# Antibody mutations at a helix-and-strand site on acylphosphatase

An arginine on a helix of the target, a bacterial acylphosphatase, meets two light-chain loops of the starting antibody Fv, with hydrogen bonds, hydrophobic packing and a like charge all around it.

Target sequence: MLALRFTIQGRVQGVGFRYFVLHHARQLGVKGFVKNLPDGSVLVEAVGNEESVYSLMDLCRQGPPRARITGFLVNDALYTDYEDFIIK

Starting Fv: VH: EVQLVESGGGLVQPGGSLRLSCAASGFTISDYYIHWVRQSPGKGLEWVARINPEKDDTRYADSVKGRFTISADTSKNTAYLQMNSLRAEDTAIYYCSRQEFSGNNILDYWGQGTLVTVSS VL: DIQMTQSPILLSASVGDRVTITCRASQDIFQNLAWYQQRTNGSPRLLIYSASNLQSGVPSRFSGSRSGTDFTLTISSLQPEDEADYYCQQTLRLTLTFGAGTKVEIK

Here is the predicted structure of the unmutated complex.
Amino acid sequence: MLALRFTIQGRVQGVGFRYFVLHHARQLGVKGFVKNLPDGSVLVEAVGNEESVYSLMDLCRQGPPRARITGFLVNDALYTDYEDFIIK
Amino acid sequence: EVQLVESGGGLVQPGGSLRLSCAASGFTISDYYIHWVRQSPGKGLEWVARINPEKDDTRYADSVKGRFTISADTSKNTAYLQMNSLRAEDTAIYYCSRQEFSGNNILDYWGQGTLVTVSS
Amino acid sequence: DIQMTQSPILLSASVGDRVTITCRASQDIFQNLAWYQQRTNGSPRLLIYSASNLQSGVPSRFSGSRSGTDFTLTISSLQPEDEADYYCQQTLRLTLTFGAGTKVEIK
């Protein structure tokens, strides 16, 4: 199991990013959440098998068509007890 | 003062085994990821393995899977690398290094290294 | 795997010179890059993380920058103790991968 936190910076809110992440996370069987932060970034916590979490990360690095990503931070996530993937 | 000290390197024939130790001081290893990284003239720096000692969660490079085992003894504040079925291409200086759980694959402290030579 | 390509392989410079080392990632890793220094007979020492953040205890003459997939380590005024090998590392994912290194020598 791998647990990561992505902070996605740029023009990433109001472009369908959270639904993009939700859709792909559920297809990959990844648990966690996605939310908009007050500073305009998008935060994702992703927990699942290594291949699925890295696949979600690759998709988040591309983002939906209207997104413009200028920064991408990756950290280990400490909380791992998610039952689903949700938008917060 | 954070320190990592590797030991257990030496000369071994192909097919042989060695166990490396990484003794930590100045921090508790169960609060960090511990990595093994090796360095050789032919391949430079090459990541080998990682352990979360608290959860006994291990990861390996493809080149060593099935041959090497990383482990930790938190009561001794020491990590280990058991190396089996050694090959000439495993010849390298082996470092252990530390990563904060929130450190995102950043290796903030390294030991002095221990030399492993695999030769007929 | 993400490949890291460093240049130059060897750099010879005088004390006081501005030194620039380049590292290119084979895919977009954003700011997820670290720089290490390794002196002769020494082990790697973390200098820069997240492309541009200076590690505690590292002299301010070291700096890092990013342009797309190209990363630069700069030593603003080379000192004798900076004679070393320098390596970049992508921090985006396991398997961790490193550049082949740049040797900086004083001449």
């Amino acid at each position: 199991m791998l647990a990561l936190r992505f902070t996605i910076q740029g023009r990433v809110q109001g472009v369908g990013f959270r639904y993009f992440v939700l859709h792909h996370a559920r297809q990959l069987g990844v648990k966690g959440f996605v939310k908009n932060l007050p500073d305009g970034s998008v935060l994702v916590e992703a927990v699942g098998n290594e291949e699925s979490v890295y696949s979600l990360m690759d998709l988040c690095r591309q983002g939906p068509p209207r997104a413009r990503i200028t920064g991408f931070l990756v950290n280990d996530a400490l909380y791992t007890d998610y039952e689903d993937f949700i938008i917060k | 003062e954070v320190q990592l000290v590797e030991s257990g390197g030496g000369l071994v024939q192909p097919g042989g085994s060695l166990r490396l130790s990484c003794a930590a001081s100045g921090f508790t290893i169960s609060d960090y990821y511990i990595h093994w990284v090796r360095q050789s003239p032919g391949k430079g720096l090459e990541w080998v393995a990682r352990i979360n000692p608290e959860k006994d969660d291990t990861r390996y490079a493809d080149s060593v899977k099935g041959r090497f085992t990383i482990s930790a003894d938190t009561s001794k504040n020491t990590a280990y690398l058991q190396m089996n079925s050694l090959r000439a291409e495993d010849t390298a200086i082996y470092y252990c290094s530390r990563q904060e759980f929130s450190g995102n694959n950043i290796l903030d402290y390294w030991g002095q290294g221990t030399l492993v030579t695999v030769s007929s | 795997d993400i490949q890291m390509t460093q240049s130059p392989i060897l750099l010879s410079a005088s004390v006081g010179d501005r030194v620039t080392i380049t590292c290119r990632a084979s895919q977009d890793i954003f700011q997820n890059l670290a720089w290490y220094q390794q002196r002769t007979n020494g082990s790697p020492r973390l200098l820069i993380y997240s492309a541009s953040n200076l590690q505690s205890g590292v002299p301010s003459r070291f700096s890092g920058s990013r342009s797309g997939t190209d990363f630069t380590l700069t030593i603003s005024s080379l000192q004798p103790e900076d004679e070393a090998d320098y390596y970049c590392q992508q921090t985006l994912r396991l398997t961790l991968t490193f550049g082949a290194g740049t040797k900086v020598e004083i001449k």

All structures and binding changes here are computed predictions, not measurements. Numbering is sequential along each chain; H: and L: mark the heavy and light chains, and target residues have no prefix.

That arginine is Arg61. The light chain covers its helix and the strand around Phe72, while the heavy chain reaches Glu50 and Val74 through Asp76. Each candidate derives from the parent, the best design so far.

## H:aspartate 57 to asparagine

Basically, this mutation pushes predicted binding downward. In CDR-H2, H:Asp57 only grazes Met1, and the neutral amide version cannot be placed reliably, so contacts do not explain the drop. The parent stays.

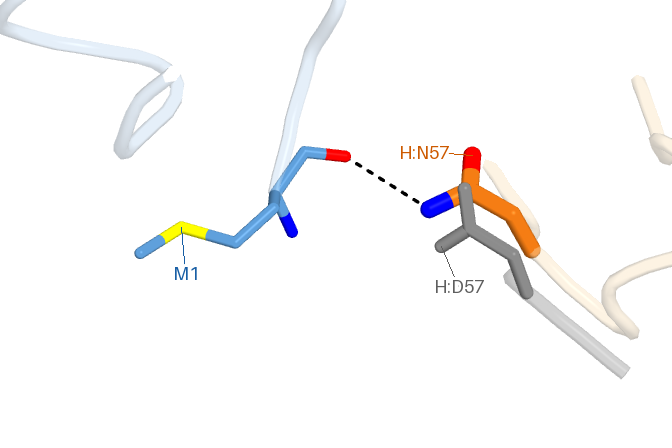
H:aspartate 57 to asparagine beside Met1, with the old side chain gray, the new one orange and the target blue. Here and below, any dashes link polar atoms that lie close in one sampled model; only those that persist from model to model count as bonds in the text.

## H:glutamate 100 to alanine and L:phenylalanine 30 to tryptophan

This pair is a predicted loss for binding and is dropped. H:Glu100 in CDR-H3 has no stable contact, whereas L:Phe30 in CDR-L1 nestles against Arg61, Ile69, Gly71 and Phe72. Tryptophan may be too bulky there, but the candidate's pose is uncertain and neither mutation is isolated.

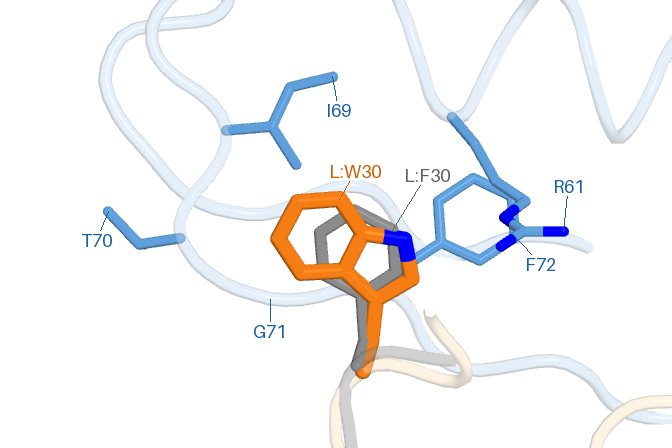
L:phenylalanine 30 to tryptophan among Arg61, Ile69, Gly71 and Phe72.

## H:phenylalanine 101 to valine and L:leucine 92 to phenylalanine

Expected affinity for this pair is improved. In CDR-H3, H:Phe101 skims Asp76 and Leu78, while valine settles against Leu78. In CDR-L3, L:Phe92 keeps leucine's contacts with Met57 and Arg61 and adds Val74, against which H:Asn104 stops packing. L:Asn32 also gains Leu73, and L:Leu94 gains Leu2. Better hydrophobic fit at either position could be responsible, and both mutations carry forward.

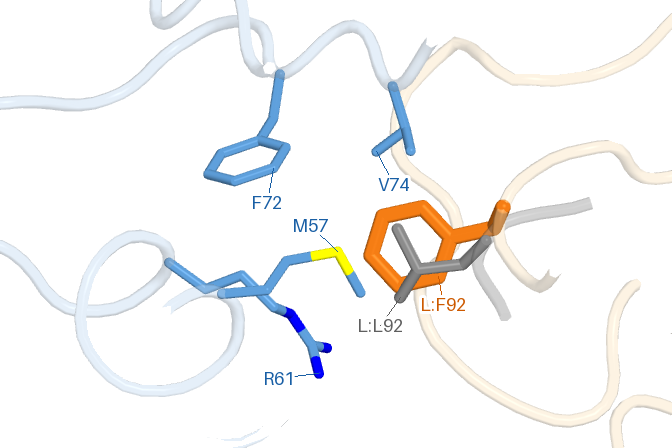
L:leucine 92 to phenylalanine with Met57, Arg61, Phe72 and Val74.

## L:phenylalanine 30 to valine and L:phenylalanine 92 to leucine

Together, these push modelled binding sharply downward. The parent's rings both touch Arg61, with L:Phe30 also covering Gly71 and Phe72, and L:Phe92 covering Met57 and Val74. Smaller side chains may leave this surface underfilled, though no dependable pose emerges. Both rings stay.

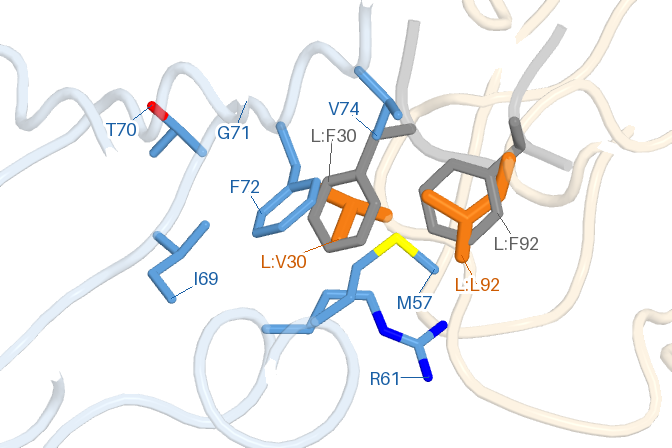
L:phenylalanine 30 to valine and L:phenylalanine 92 to leucine near Met57, Arg61, Phe72 and Val74.

## H:aspartate 57 to asparagine in the current parent

This time the mutation is a predicted gain for binding. The aspartate has no lasting contact, but asparagine rests against Tyr79 and hydrogen-bonds to it, and the H:Asn104 backbone gains a bond to Asn75. Its value apparently depends on the surrounding sequence. H:Asn57 is kept.

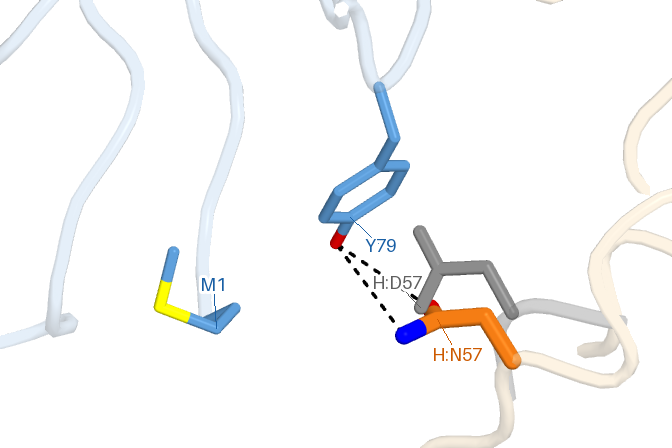
H:aspartate 57 to asparagine with Met1 and Tyr79.

## L:glutamine 31 to isoleucine

Predicted affinity is severely compromised. In CDR-L1, L:Gln31 hydrogen-bonds to Gln9 and the Phe72 backbone while lying against Gly71 and Leu73. Isoleucine's side chain cannot make those bonds, which may be why the candidate finds no clear placement. Glutamine stays.

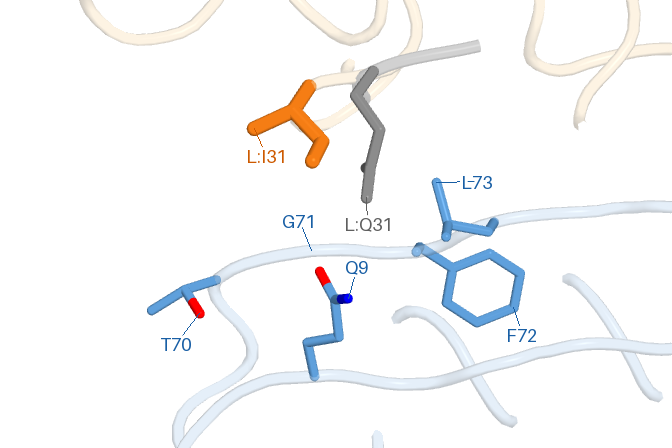
L:glutamine 31 to isoleucine beside Gln9, Gly71, Phe72 and Leu73.

## L:phenylalanine 92 to serine

Basically, serine sends computed binding far downward. The ring spans Met57, Arg61, Phe72 and Val74, a largely nonpolar patch that a small hydroxyl side chain probably cannot cover. The new pose is unreliable, and the parent stands.

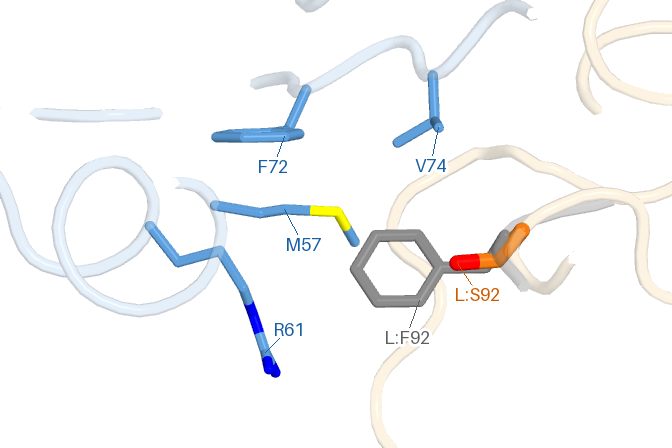
L:phenylalanine 92 to serine, overlaid on the parent's pose, with Met57, Arg61, Phe72 and Val74.

## H:lysine 55 to tyrosine and L:arginine 93 to asparagine

This pair is a large predicted loss for binding and is discarded. H:Lys55 in CDR-H2 only brushes Tyr79. L:Arg93 in CDR-L3 lies against Tyr54 and Met57 and forms a salt bridge with Asp58, despite the nearby positive Arg61. Losing that bridge is a plausible cause, but the candidate's geometry is unresolved and the tyrosine may contribute.

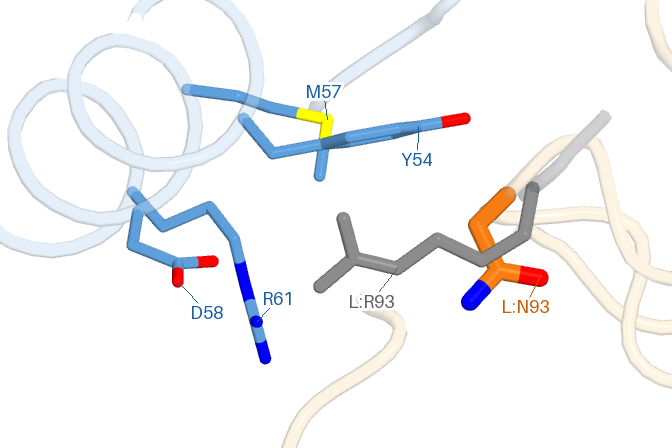
L:arginine 93 to asparagine with Tyr54, Met57, Asp58 and Arg61.

## H:glutamate 100 to aspartate and H:asparagine 105 to valine

Modelled affinity for this CDR-H3 pair is improved. Neither acid at H:100 holds a target contact. H:Asn105 touches Asn75 and bonds to the Asp76 backbone, whereas valine merely grazes Asp76; elsewhere, L:Leu94 picks up Leu4. These contacts do not readily explain the gain. Both mutations enter the parent.

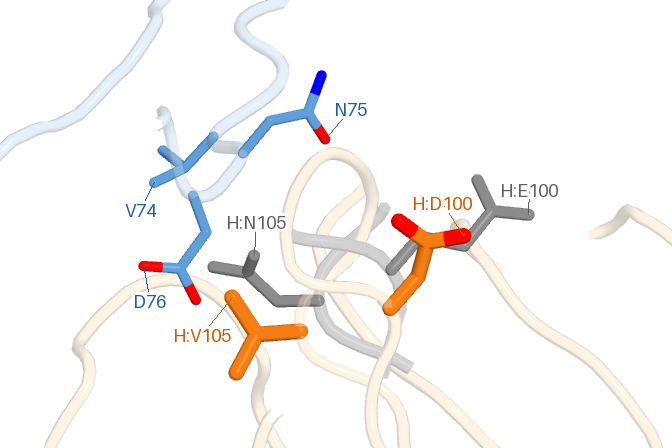
H:asparagine 105 to valine and H:glutamate 100 to aspartate, with Val74, Asn75 and Asp76.

## H:asparagine 104 to serine

Serine moves predicted binding essentially nowhere. Either residue at this CDR-H3 position bonds to Asn75 through its own backbone, which probably explains the tolerance. The parent keeps asparagine.

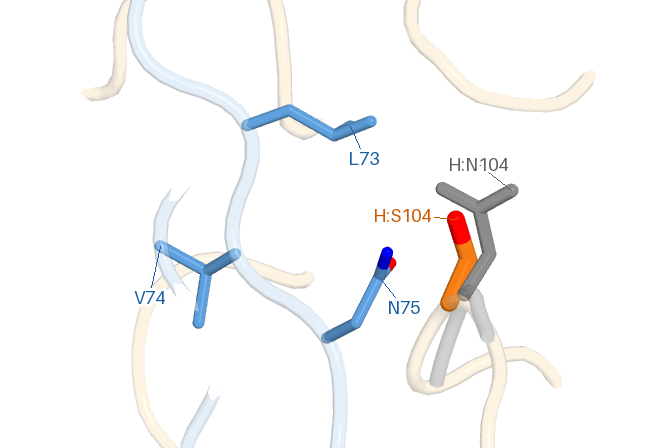
H:asparagine 104 to serine beside Leu73, Val74 and Asn75.

## H:glycine 103 to leucine

Leucine is a major loss for computed binding. H:Gly103 in CDR-H3 makes a backbone-to-backbone hydrogen bond with Asp76, while leucine only skims Asn75 and Asp76. Glycine's small size or flexibility likely allows the close approach, and it is retained.

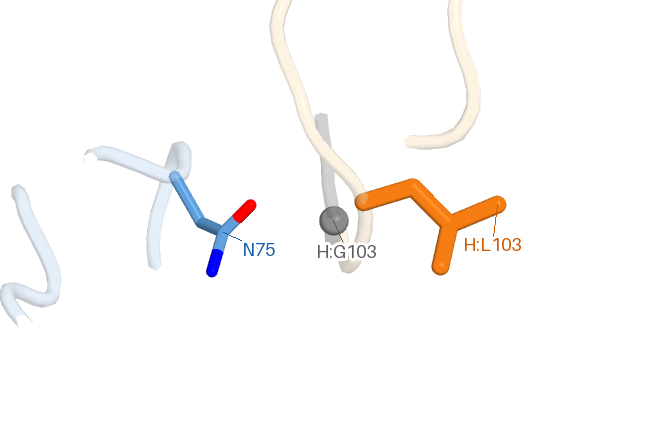
H:glycine 103 to leucine beside Asn75.

## H:valine 101 to proline and L:glutamine 31 to asparagine

Expected affinity for this pair is badly compromised, and no convincing complex forms. In the parent, H:Val101 meets Leu78, and L:Gln31 touches Leu73 and bonds to Gln9 and the Phe72 backbone. The shorter amide may not reach, proline may distort its loop, or both. Neither is kept.

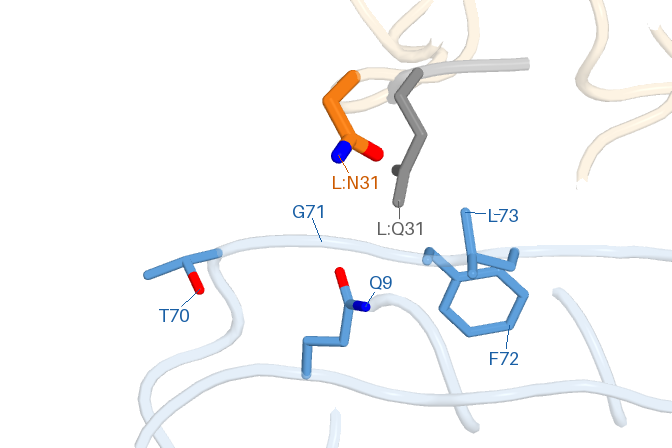
L:glutamine 31 to asparagine with Gln9, Phe72 and Leu73.

## H:arginine 59 to serine and L:glutamine 31 to leucine

These mutations push predicted binding steeply downward. They remove the CDR-H2 salt bridge from H:Arg59 to Glu50 and the L:Gln31 amide that bonds to Gln9 and Phe72. Either loss could matter, and the pose is too uncertain to say more. The parent is unchanged.

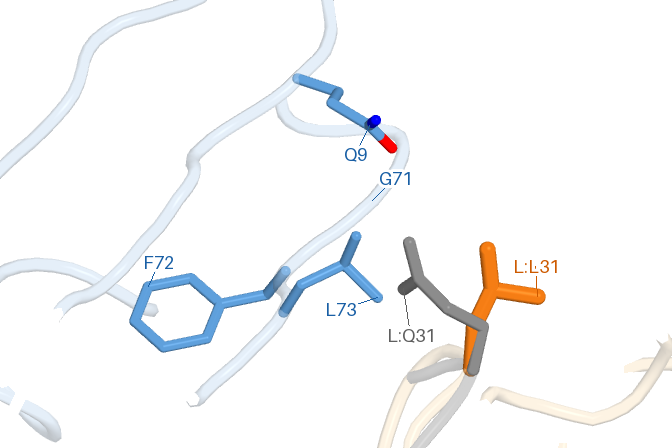
L:glutamine 31 to leucine near Gln9, Gly71, Phe72 and Leu73.

## L:phenylalanine 92 to leucine

On its own, this reversion is predicted to be about binding-neutral. Leucine gives up Phe72 and Val74 but holds Met57 and Arg61, suggesting that the helix contacts matter most. It also points to L:Val30 as the likelier problem in the earlier pairing, although that parent differs. L:Phe92 stays.

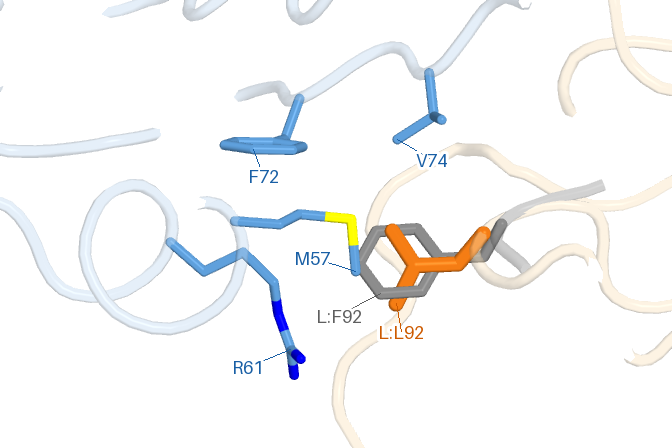
L:phenylalanine 92 to leucine with Met57, Arg61, Phe72 and Val74.

## H:valine 105 to phenylalanine

Computed affinity is improved. Where valine hardly reaches Asp76, the ring lies against Leu4, Val74 and Asp76, plausibly filling space over the strands. H:Lys55 gains hydrogen bonds to Thr80 and the Leu78 backbone, and H:Asn57 to the Met1 backbone, while L:Leu94 releases Leu2 and Leu4. This candidate becomes the parent.

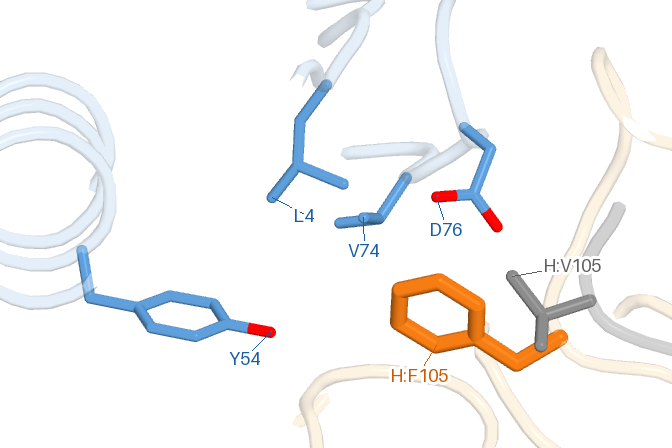
H:valine 105 to phenylalanine among Leu4, Tyr54, Val74 and Asp76.

## H:valine 101 to proline and L:phenylalanine 92 to leucine

This pair is a large predicted loss for binding and is not adopted. Proline still meets Leu78, and leucine again sheds Phe72 and Val74. L:Gln31 gains Gly71, but H:Lys55 loses its bond to Leu78, H:Asn104 a bond to Asn75, and H:Phe105 its contact with Val74. Since the previous parent tolerates leucine, a proline-induced shift in CDR-H3 is the likelier cause.

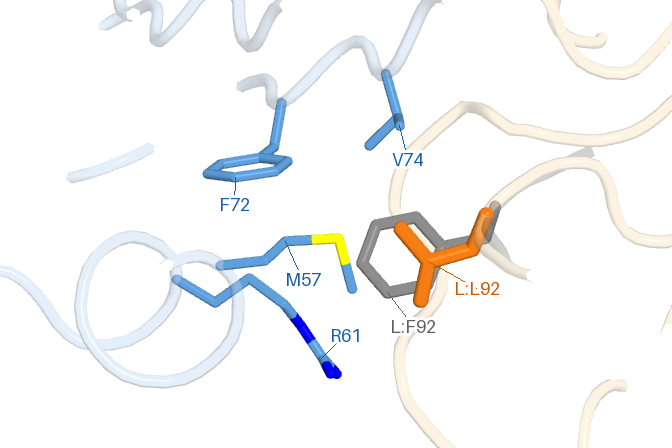
L:phenylalanine 92 to leucine beside Met57, Arg61, Phe72 and Val74.

## The resulting design and what the target favors

The best design is predicted to bind far better than the start. It carries H:Asn57, H:Asp100, H:Val101, H:Phe105 and L:Phe92.

Final Fv: VH: EVQLVESGGGLVQPGGSLRLSCAASGFTISDYYIHWVRQSPGKGLEWVARINPEKDNTRYADSVKGRFTISADTSKNTAYLQMNSLRAEDTAIYYCSRQDVSGNFILDYWGQGTLVTVSS VL: DIQMTQSPILLSASVGDRVTITCRASQDIFQNLAWYQQRTNGSPRLLIYSASNLQSGVPSRFSGSRSGTDFTLTISSLQPEDEADYYCQQTFRLTLTFGAGTKVEIK

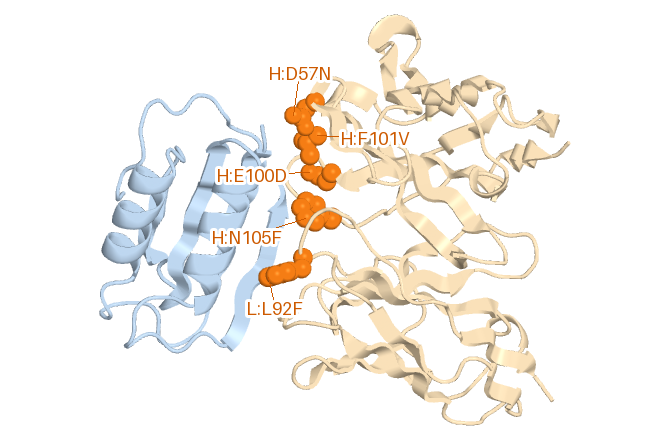
The whole final complex, with the target pale blue, the binder pale orange and side chains that differ from the start as orange spheres.

The predictions favor hydrophobic cover around Arg61 and across the strands: phenylalanine at L:30, phenylalanine or leucine at L:92, and phenylalanine at H:105. Valine at H:101 appears to suit Leu78, though its effect is never isolated.

They also favor hydrogen bonds to the target's strand backbone, especially from L:Gln31 to Phe72 and H:Gly103 to Asp76. H:104 accepts asparagine or serine, while asparagine at H:57 helps only in a suitable background. Arginines at H:50, H:59 and L:93 pair with Asp76, Glu50 and Asp58, respectively, although none is tested alone.

The clearest things to avoid, by these predictions, are isoleucine at L:31, serine at L:92 and leucine at H:103. Paired mutations also argue, less directly, against other replacements of L:Gln31, resizing L:Phe30, removing the salt bridges to Glu50 and Asp58, or placing proline at H:101.